User: The target is an HTH hxlR-type domain-containing protein from Actinomycetes: MTDAGEATDMPSDGVLADCRARLAFDLLGNTWNPVVLWALRHRPSRPGELRVRIGGISPKVLTETLRRLEFNGLVARRAYGGSPPRVDYELTALGRTLLPRIEAFGAWAHAHGDEVMAAQENACAATPSTAAPPSPRPPGSSA

The starting design is a 66-residue minibinder: SNIRQLKRFKRMAETLPLSKEQLKILRTIAAGLFIHGNATGKEDADEVRKNFKETHKAVEKAIAKA

The two are predicted to dock like this:
């Protein structure tokens, strides 16, 4: 597999391994992608079920997110006949490979989110608009 | 807990002059906290969802002003 299909132009290993990594990086730049994928982890679901399960997502944003995930091959849409018509979404095999990464991201956010917040707070305090008064000369600063 | 962290994120978005880029990082981390709280089941699911909704709303409001 890895050797046979490769044109000889490129080192092959990094390119092949990157397909799923590129999708994961794109996911992290969007709030709803990982949330919607995670919400689909157990079974195919209707958009209304997903909205309840997630909370706080508008129907428009959910529709846009599902369309984007489908376009990228991460979810599949199933339409059933009937009255009214039923539409479910489910993870594709590719989309399901992201679940452990999404779980790890959640665990990381829980374990380290406060550290990111502290860094942001520190950066705000370092902004010079409130610089300490010029050192008061007296070396009480012990420098 | 994920709920306490979400509340802290909400407070930061409401009170600190964060850039759009910083706020987008908080938005992403808040989604991770929601996923983790949902996955562990240690906290009430309705409360996790409520706090995520409130935090996300606050962050989006701050992004719009930044």
């Amino acid at each position: 597999m890895t050797d046979a299909g490769e044109a000889t132009d490129m080192p092959s290993d990094g390119v092949l391994a990157d397909c799923r990594a590129r999708l994961a990086f794109d996911l992290l730049g969007n709030t709803w992608n990982p949330v919607v994928l995670w919400a689909l982890r157990h079974r195919p679901s209707r958009p209304g079920e997903l909205r309840v399960r997630i909370g706080g997502i508008s129907p428009k944003v959910l529709t846009e997110t599902l369309r984007r995930l489908e376009f990228n091959g991460l979810v599949a849409r199933r339409a059933y006949g009937g009255s009214p018509p039923r539409v479910d979404y489910e993870l594709t095999a590719l989309g399901r490979t992201l679940l452990p990464r999404i779980e790890a991201f959640g665990a990381w956010a829980h374990a380290h989110g406060d550290e990111v917040m502290a860094a942001q707070e520190n950066a705000c305090a370092a902004t010079p608009s409130t610089a300490a008064p010029p050192s008061p000369r007296p070396p009480g600063s012990s420098a | 807990s994920n709920i306490r962290q979400l509340k802290r994120f909400k407070r930061m978005a409401e009170t600190l002059p964060l850039s759009k880029e910083q706020l987008k990082i908080l938005r992403t981390i808040a989604a991770g906290l929601f996923i983790h709280g949902n996955a562990t089941g240690k906290e009430d699911a309705d409360e996790v969802r409520k706090n995520f909704k409130e935090t996300h709303k606050a962050v989006e409001k701050a992004i719009a002003k930044a």

Where do they meet?

Model: The site is mostly helical. The binder's second helix lies against target T31 to W38 and I102 to Q120. Its first helix meets target H110 to E121, and its third reaches target T31, W32 and R53 to G56. All structures and binding outcomes here are computed predictions, not measurements.

User: What is the verdict on Q22N, in the binder's second helix?

Model: Neutral, by prediction, so the start remains the current lead. The shorter asparagine stops packing against target Q120 but keeps the backbone hydrogen bond to it, suggesting that the packing adds little.

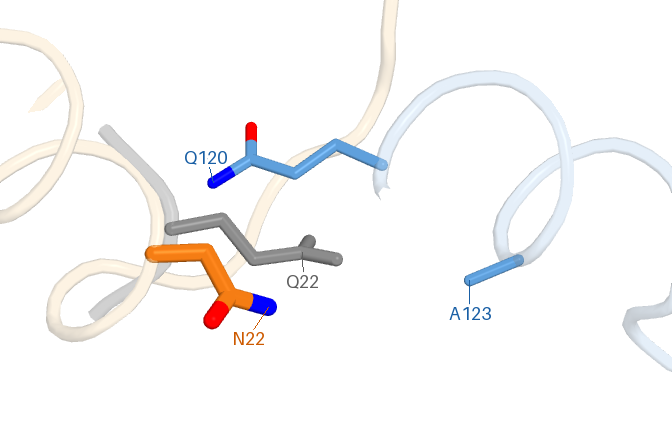
Q22N beside target Q120 and A123, with the old side chain gray, the new one orange and target residues blue. Dashes in these pictures mark polar contacts in a single prediction; a bond that most other predictions lack is treated as absent in the text.

User: Is H36S worse at binding than the current lead?

Model: Yes, it is predicted to be far worse. This second-helix histidine rests against target G106, A107 and H110. Serine may be too small to cover that patch, though the variant cannot be placed reliably enough to tell.

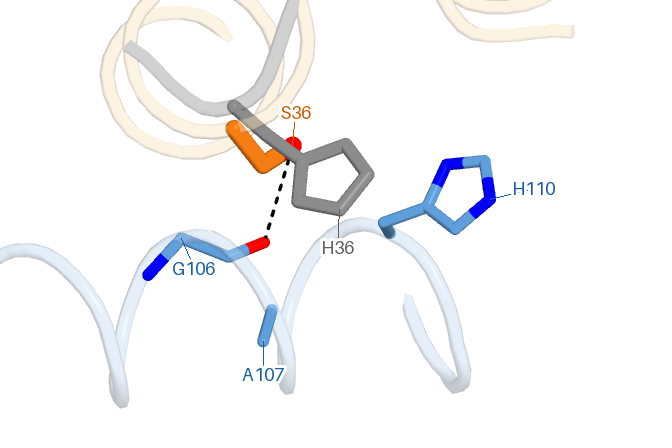
H36S with target G106, A107 and H110.

User: Evaluate how I29Y affects the binder.

Model: It probably underperforms the current lead by a wide margin. Isoleucine in the second helix contacts target W108, A109 and V116. Tyrosine trades A109 for F105, and binder Q22 loses its hold on target Q120. The long ring may fit poorly enough to disturb neighboring contacts.

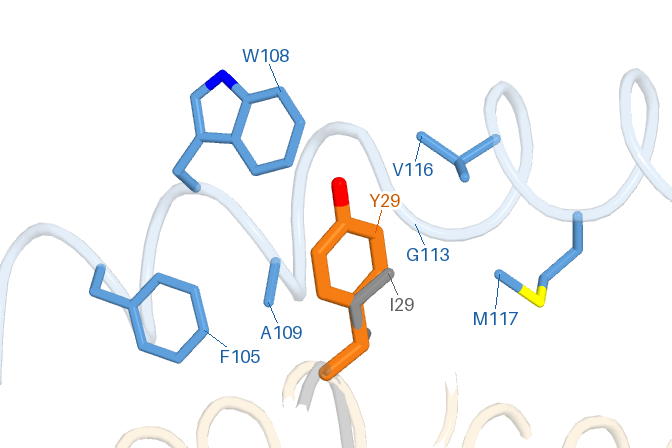
I29Y among target F105, W108, A109 and V116.

User: Tell me whether N38L gains or loses affinity.

Model: It gains predicted affinity and becomes the current lead. Asparagine, late in the second helix, only grazes target W38 and R41, whereas leucine packs against W38. A moderately sized nonpolar side chain plausibly suits that indole ring better than an amide does. Other contacts shift too, including a new salt bridge from binder R4 to target D114.

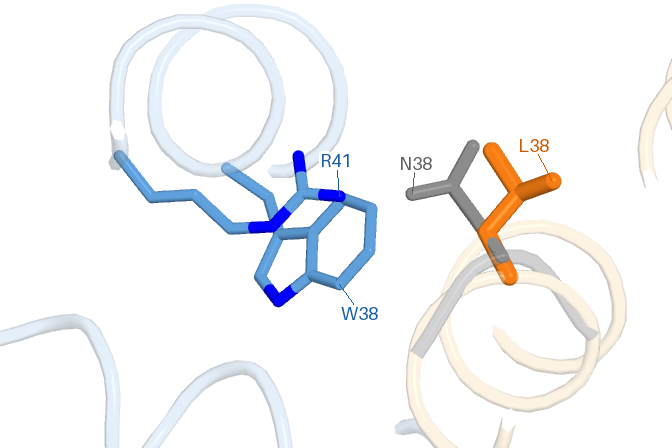
N38L near target W38 and R41.

User: Is binding impaired by Q5N with G32T?

Model: Yes, severely, in the prediction. First-helix Q5 hydrogen-bonds to target H110 and the D114 backbone, while second-helix G32 brushes target F105, G106 and A109. The variant has no dependable modelled placement, and neither mutation can be blamed alone.

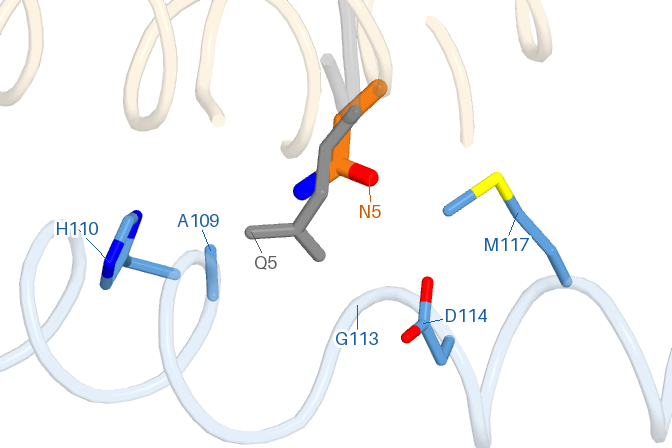
Q5N with target H110, D114 and M117.

User: And the verdict on T28I with A39I?

Model: Strongly detrimental, as modelled. Both sit in the second helix. Binder position 28 keeps target F105 and adds L28 and G29, while position 39 keeps target W38 and adds E103. These extra contacts do not explain the drop.

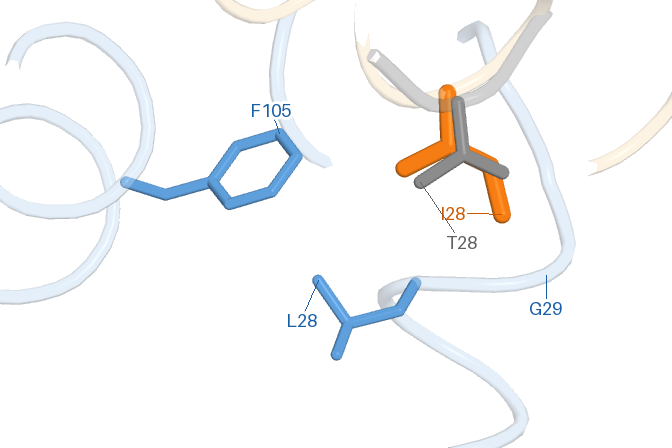
T28I beside target L28, G29 and F105.

User: Does R8F with I29T bind worse than the current lead?

Model: Yes, predicted binding is far worse. Phenylalanine in the first helix still touches target M117 but cannot replace arginine's salt bridges to target D114 and E121. Threonine keeps target A109 and loses W108. Lost charge pairing and reduced nonpolar coverage could both contribute.

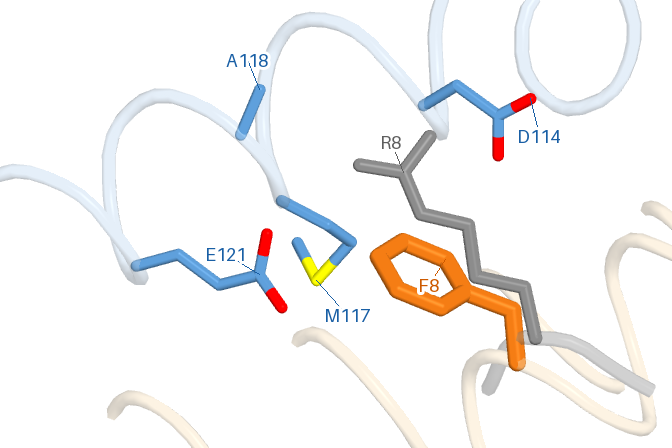
R8F with target D114, M117 and E121.

User: How does L16F with R27K compare?

Model: It probably matches the current lead, which stays. Phenylalanine, in the loop after the first helix, reaches target C124 as well as E121. Second-helix lysine still lies against target T31 but lacks arginine's hydrogen bond. Salt bridges from binder R4 to target D114 and binder R8 to target E121 also disappear, so gains and losses may cancel.

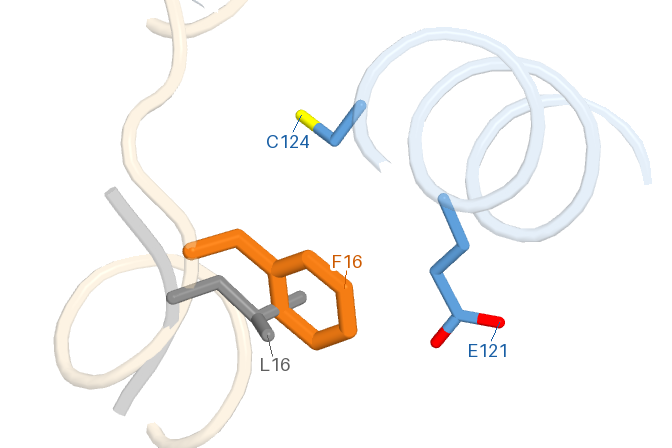
L16F near target E121 and C124.

User: Does R4K with G32F gain or lose affinity?

Model: Neither; predicted affinity is about the same, and the pair is not kept. First-helix lysine gives up the salt bridge to target D114. Phenylalanine replaces glycine's marginal contact with packing against target L28, P34, I102, F105 and G106, while binder T28 leaves F105. There appears to be room for a ring at position 32, without net benefit in this pairing.

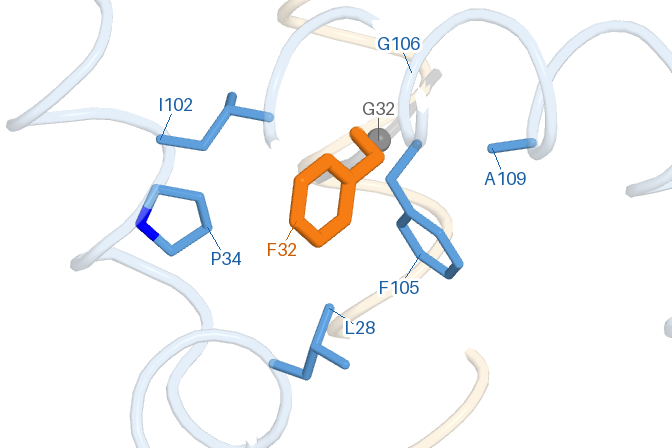
G32F among target L28, P34, I102, F105 and G106.

User: Do L38W and A39L together impair binding?

Model: Yes, modelled binding is impaired. Both binder positions keep their contact with target W38. The new tryptophan also reaches target A39, R53 and I54, and the new leucine reaches target E103. However, binder N2 stops packing against target H110, and binder R4 loses its salt bridge. The added bulk may alter how the binder sits.

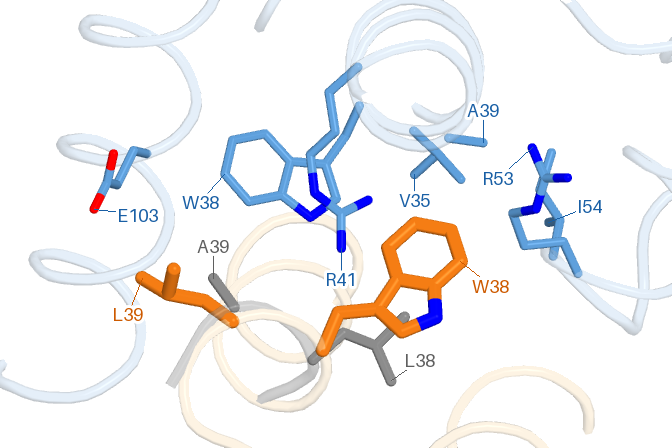
L38W and A39L with target W38, A39, R53, I54 and E103.

User: Verdict on A31Q with I35W?

Model: Highly detrimental, by prediction. In the second helix, glutamine adds a hydrogen bond to target T31, which alanine only leans on. Isoleucine fits among target P34, V35, W38 and I102; tryptophan loses W38 but gains F105, G106 and a hydrogen bond to the I102 backbone. The ring may be oversized for that hydrophobic patch, but this trial does not isolate it.

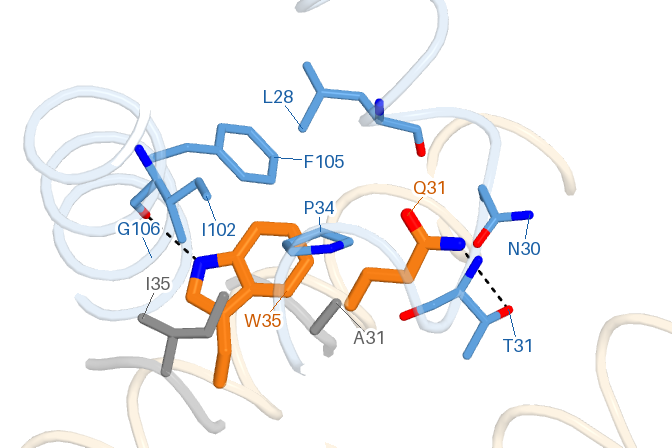
I35W and A31Q with target T31, P34, I102, F105 and G106.

User: Is R27H with K53R a worse binder than the current lead?

Model: Yes, it is expected to be worse. Histidine loses the side-chain hydrogen bond to target T31, while keeping that contact and adding W32. In the third helix, arginine touches target G55 as well as G56. Binder L26 also parts from target Q120, but no single cause stands out.

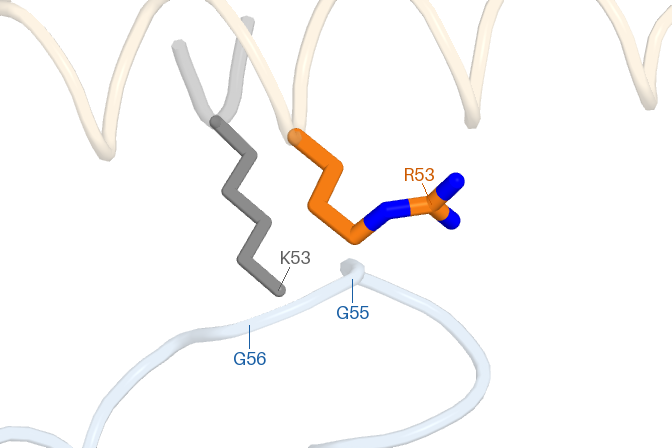
K53R beside target G55 and G56.

User: Evaluate L38G with F52M.

Model: It probably falls short of the current lead. Glycine scarcely reaches target W38, while third-helix methionine retains phenylalanine's contact with target W32. Removing leucine's packing is a plausible cost, given N38L, although F52M or the lost hydrogen bond from binder R49 to the target R53 backbone may contribute.

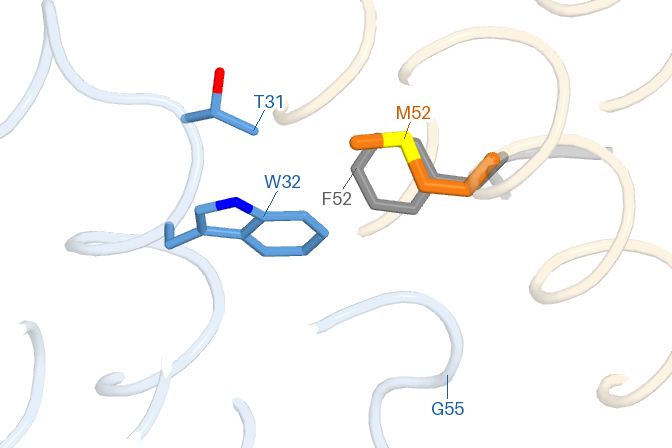
F52M near target T31, W32 and G55.

User: Tell me whether L33V with F52Q gains or loses affinity.

Model: Neither; computed affinity is comparable, and the current lead stays. Second-helix valine keeps target A109 but lets go of H110, and glutamine only skims target W32. With contacts also shifting elsewhere, both original side chains appear replaceable.

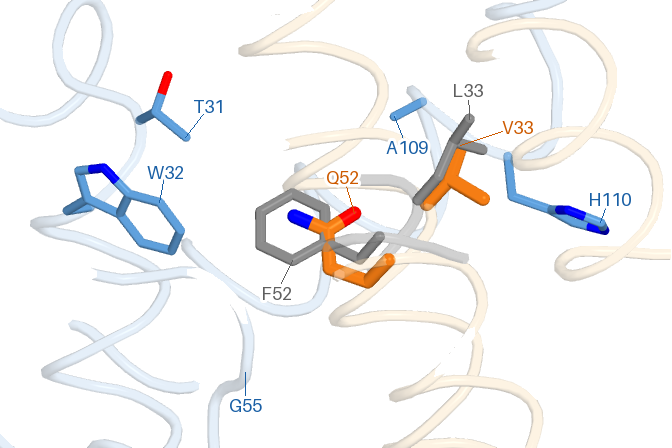
L33V and F52Q with target W32, A109 and H110.

User: Is binding impaired by I25V with K53N?

Model: Not at all; predicted binding is enhanced, and both mutations join N38L in the current lead. Second-helix position 25 has only glancing contact with target V116 and Q120, before and after. Asparagine largely withdraws from target G56, where lysine packs, and binder H56 gains contact with target T31. These small shifts do not clearly explain the gain, and neither mutation can take sole credit.

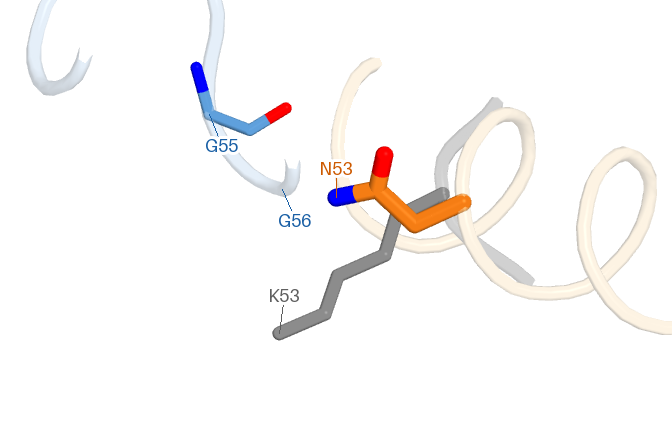
K53N beside target G55 and G56.

User: What is the verdict on R8F with Q22H?

Model: Detrimental, as predicted. Histidine preserves glutamine's packing and backbone hydrogen bond with target Q120. Phenylalanine keeps target M117 but again forfeits the salt bridges to D114 and E121. That suggests this acidic patch prefers a positive partner, though R8F is not isolated here.

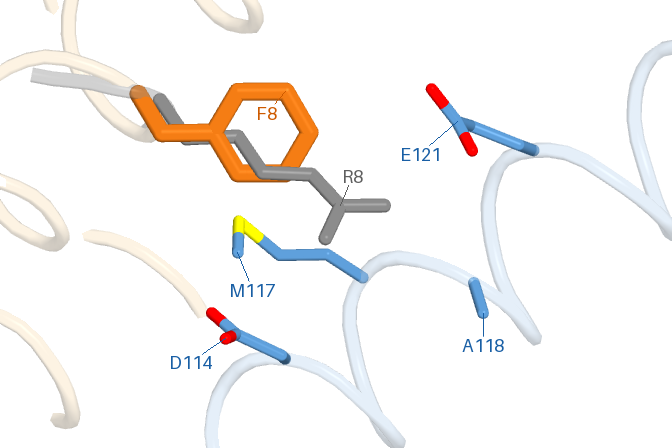
R8F near target D114, M117, A118 and E121.

User: Is H36L worse at binding than the current lead?

Model: Yes, far worse in the prediction. Leucine touches target G106, A107 and H110 just as histidine does, while packing is lost between binder N2 and target H110, and between binder L16 and target E121. Together with H36S, this suggests that histidine's flat shape or polarity matters beyond filling space.

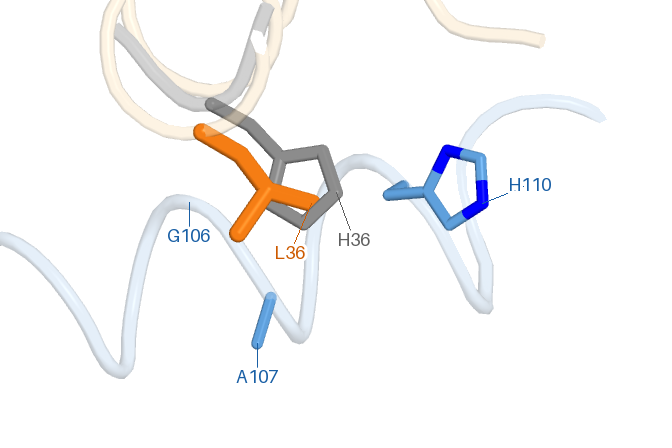
H36L with target G106, A107 and H110.

User: Which design is best overall?

Model: The one carrying I25V, N38L and K53N. It is predicted to bind far better than the start, and its interface is confidently modelled.

Its sequence is: SNIRQLKRFKRMAETLPLSKEQLKVLRTIAAGLFIHGLATGKEDADEVRKNFNETHKAVEKAIAKA

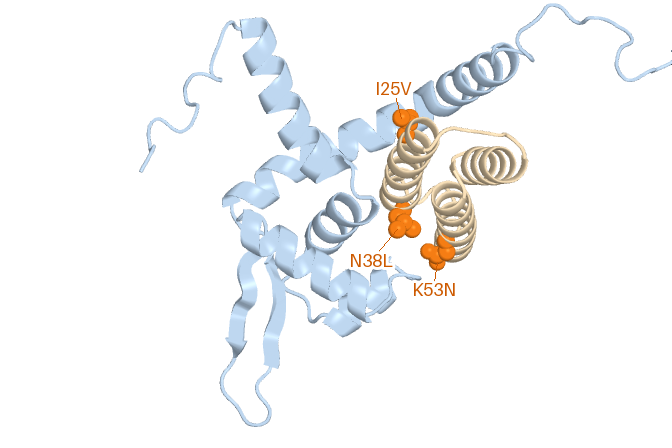
The final complex, with the target pale blue, the binder pale orange and the side chains changed by I25V, N38L and K53N as orange spheres.

User: What does this target want from a binder?

Model: The predictions favor a second helix with closely fitted side chains. Single mutations give the clearest evidence: histidine at binder position 36 against target G106, A107 and H110, isoleucine over tyrosine at 29 against target W108, A109 and V116, and leucine over asparagine at 38 against target W38.

Paired mutations give more tentative support to isoleucine at binder position 35 in the hydrophobic patch, arginine at 8 by target D114 and E121, glutamine at 5 for hydrogen bonds to target H110, and valine at 25 together with asparagine at 53. Binder positions 22, 33 and 52 tolerate some change.

The predictions argue against replacing binder H36, removing the charge at 8, or adding bulk at 29, at 31 with 35, or at 38 with 39. They also disfavor Q5N with G32T, T28I with A39I, and R27H with K53R. Several poorer variants touch more of the target, so suitable shape and chemistry appear to matter more than added contact.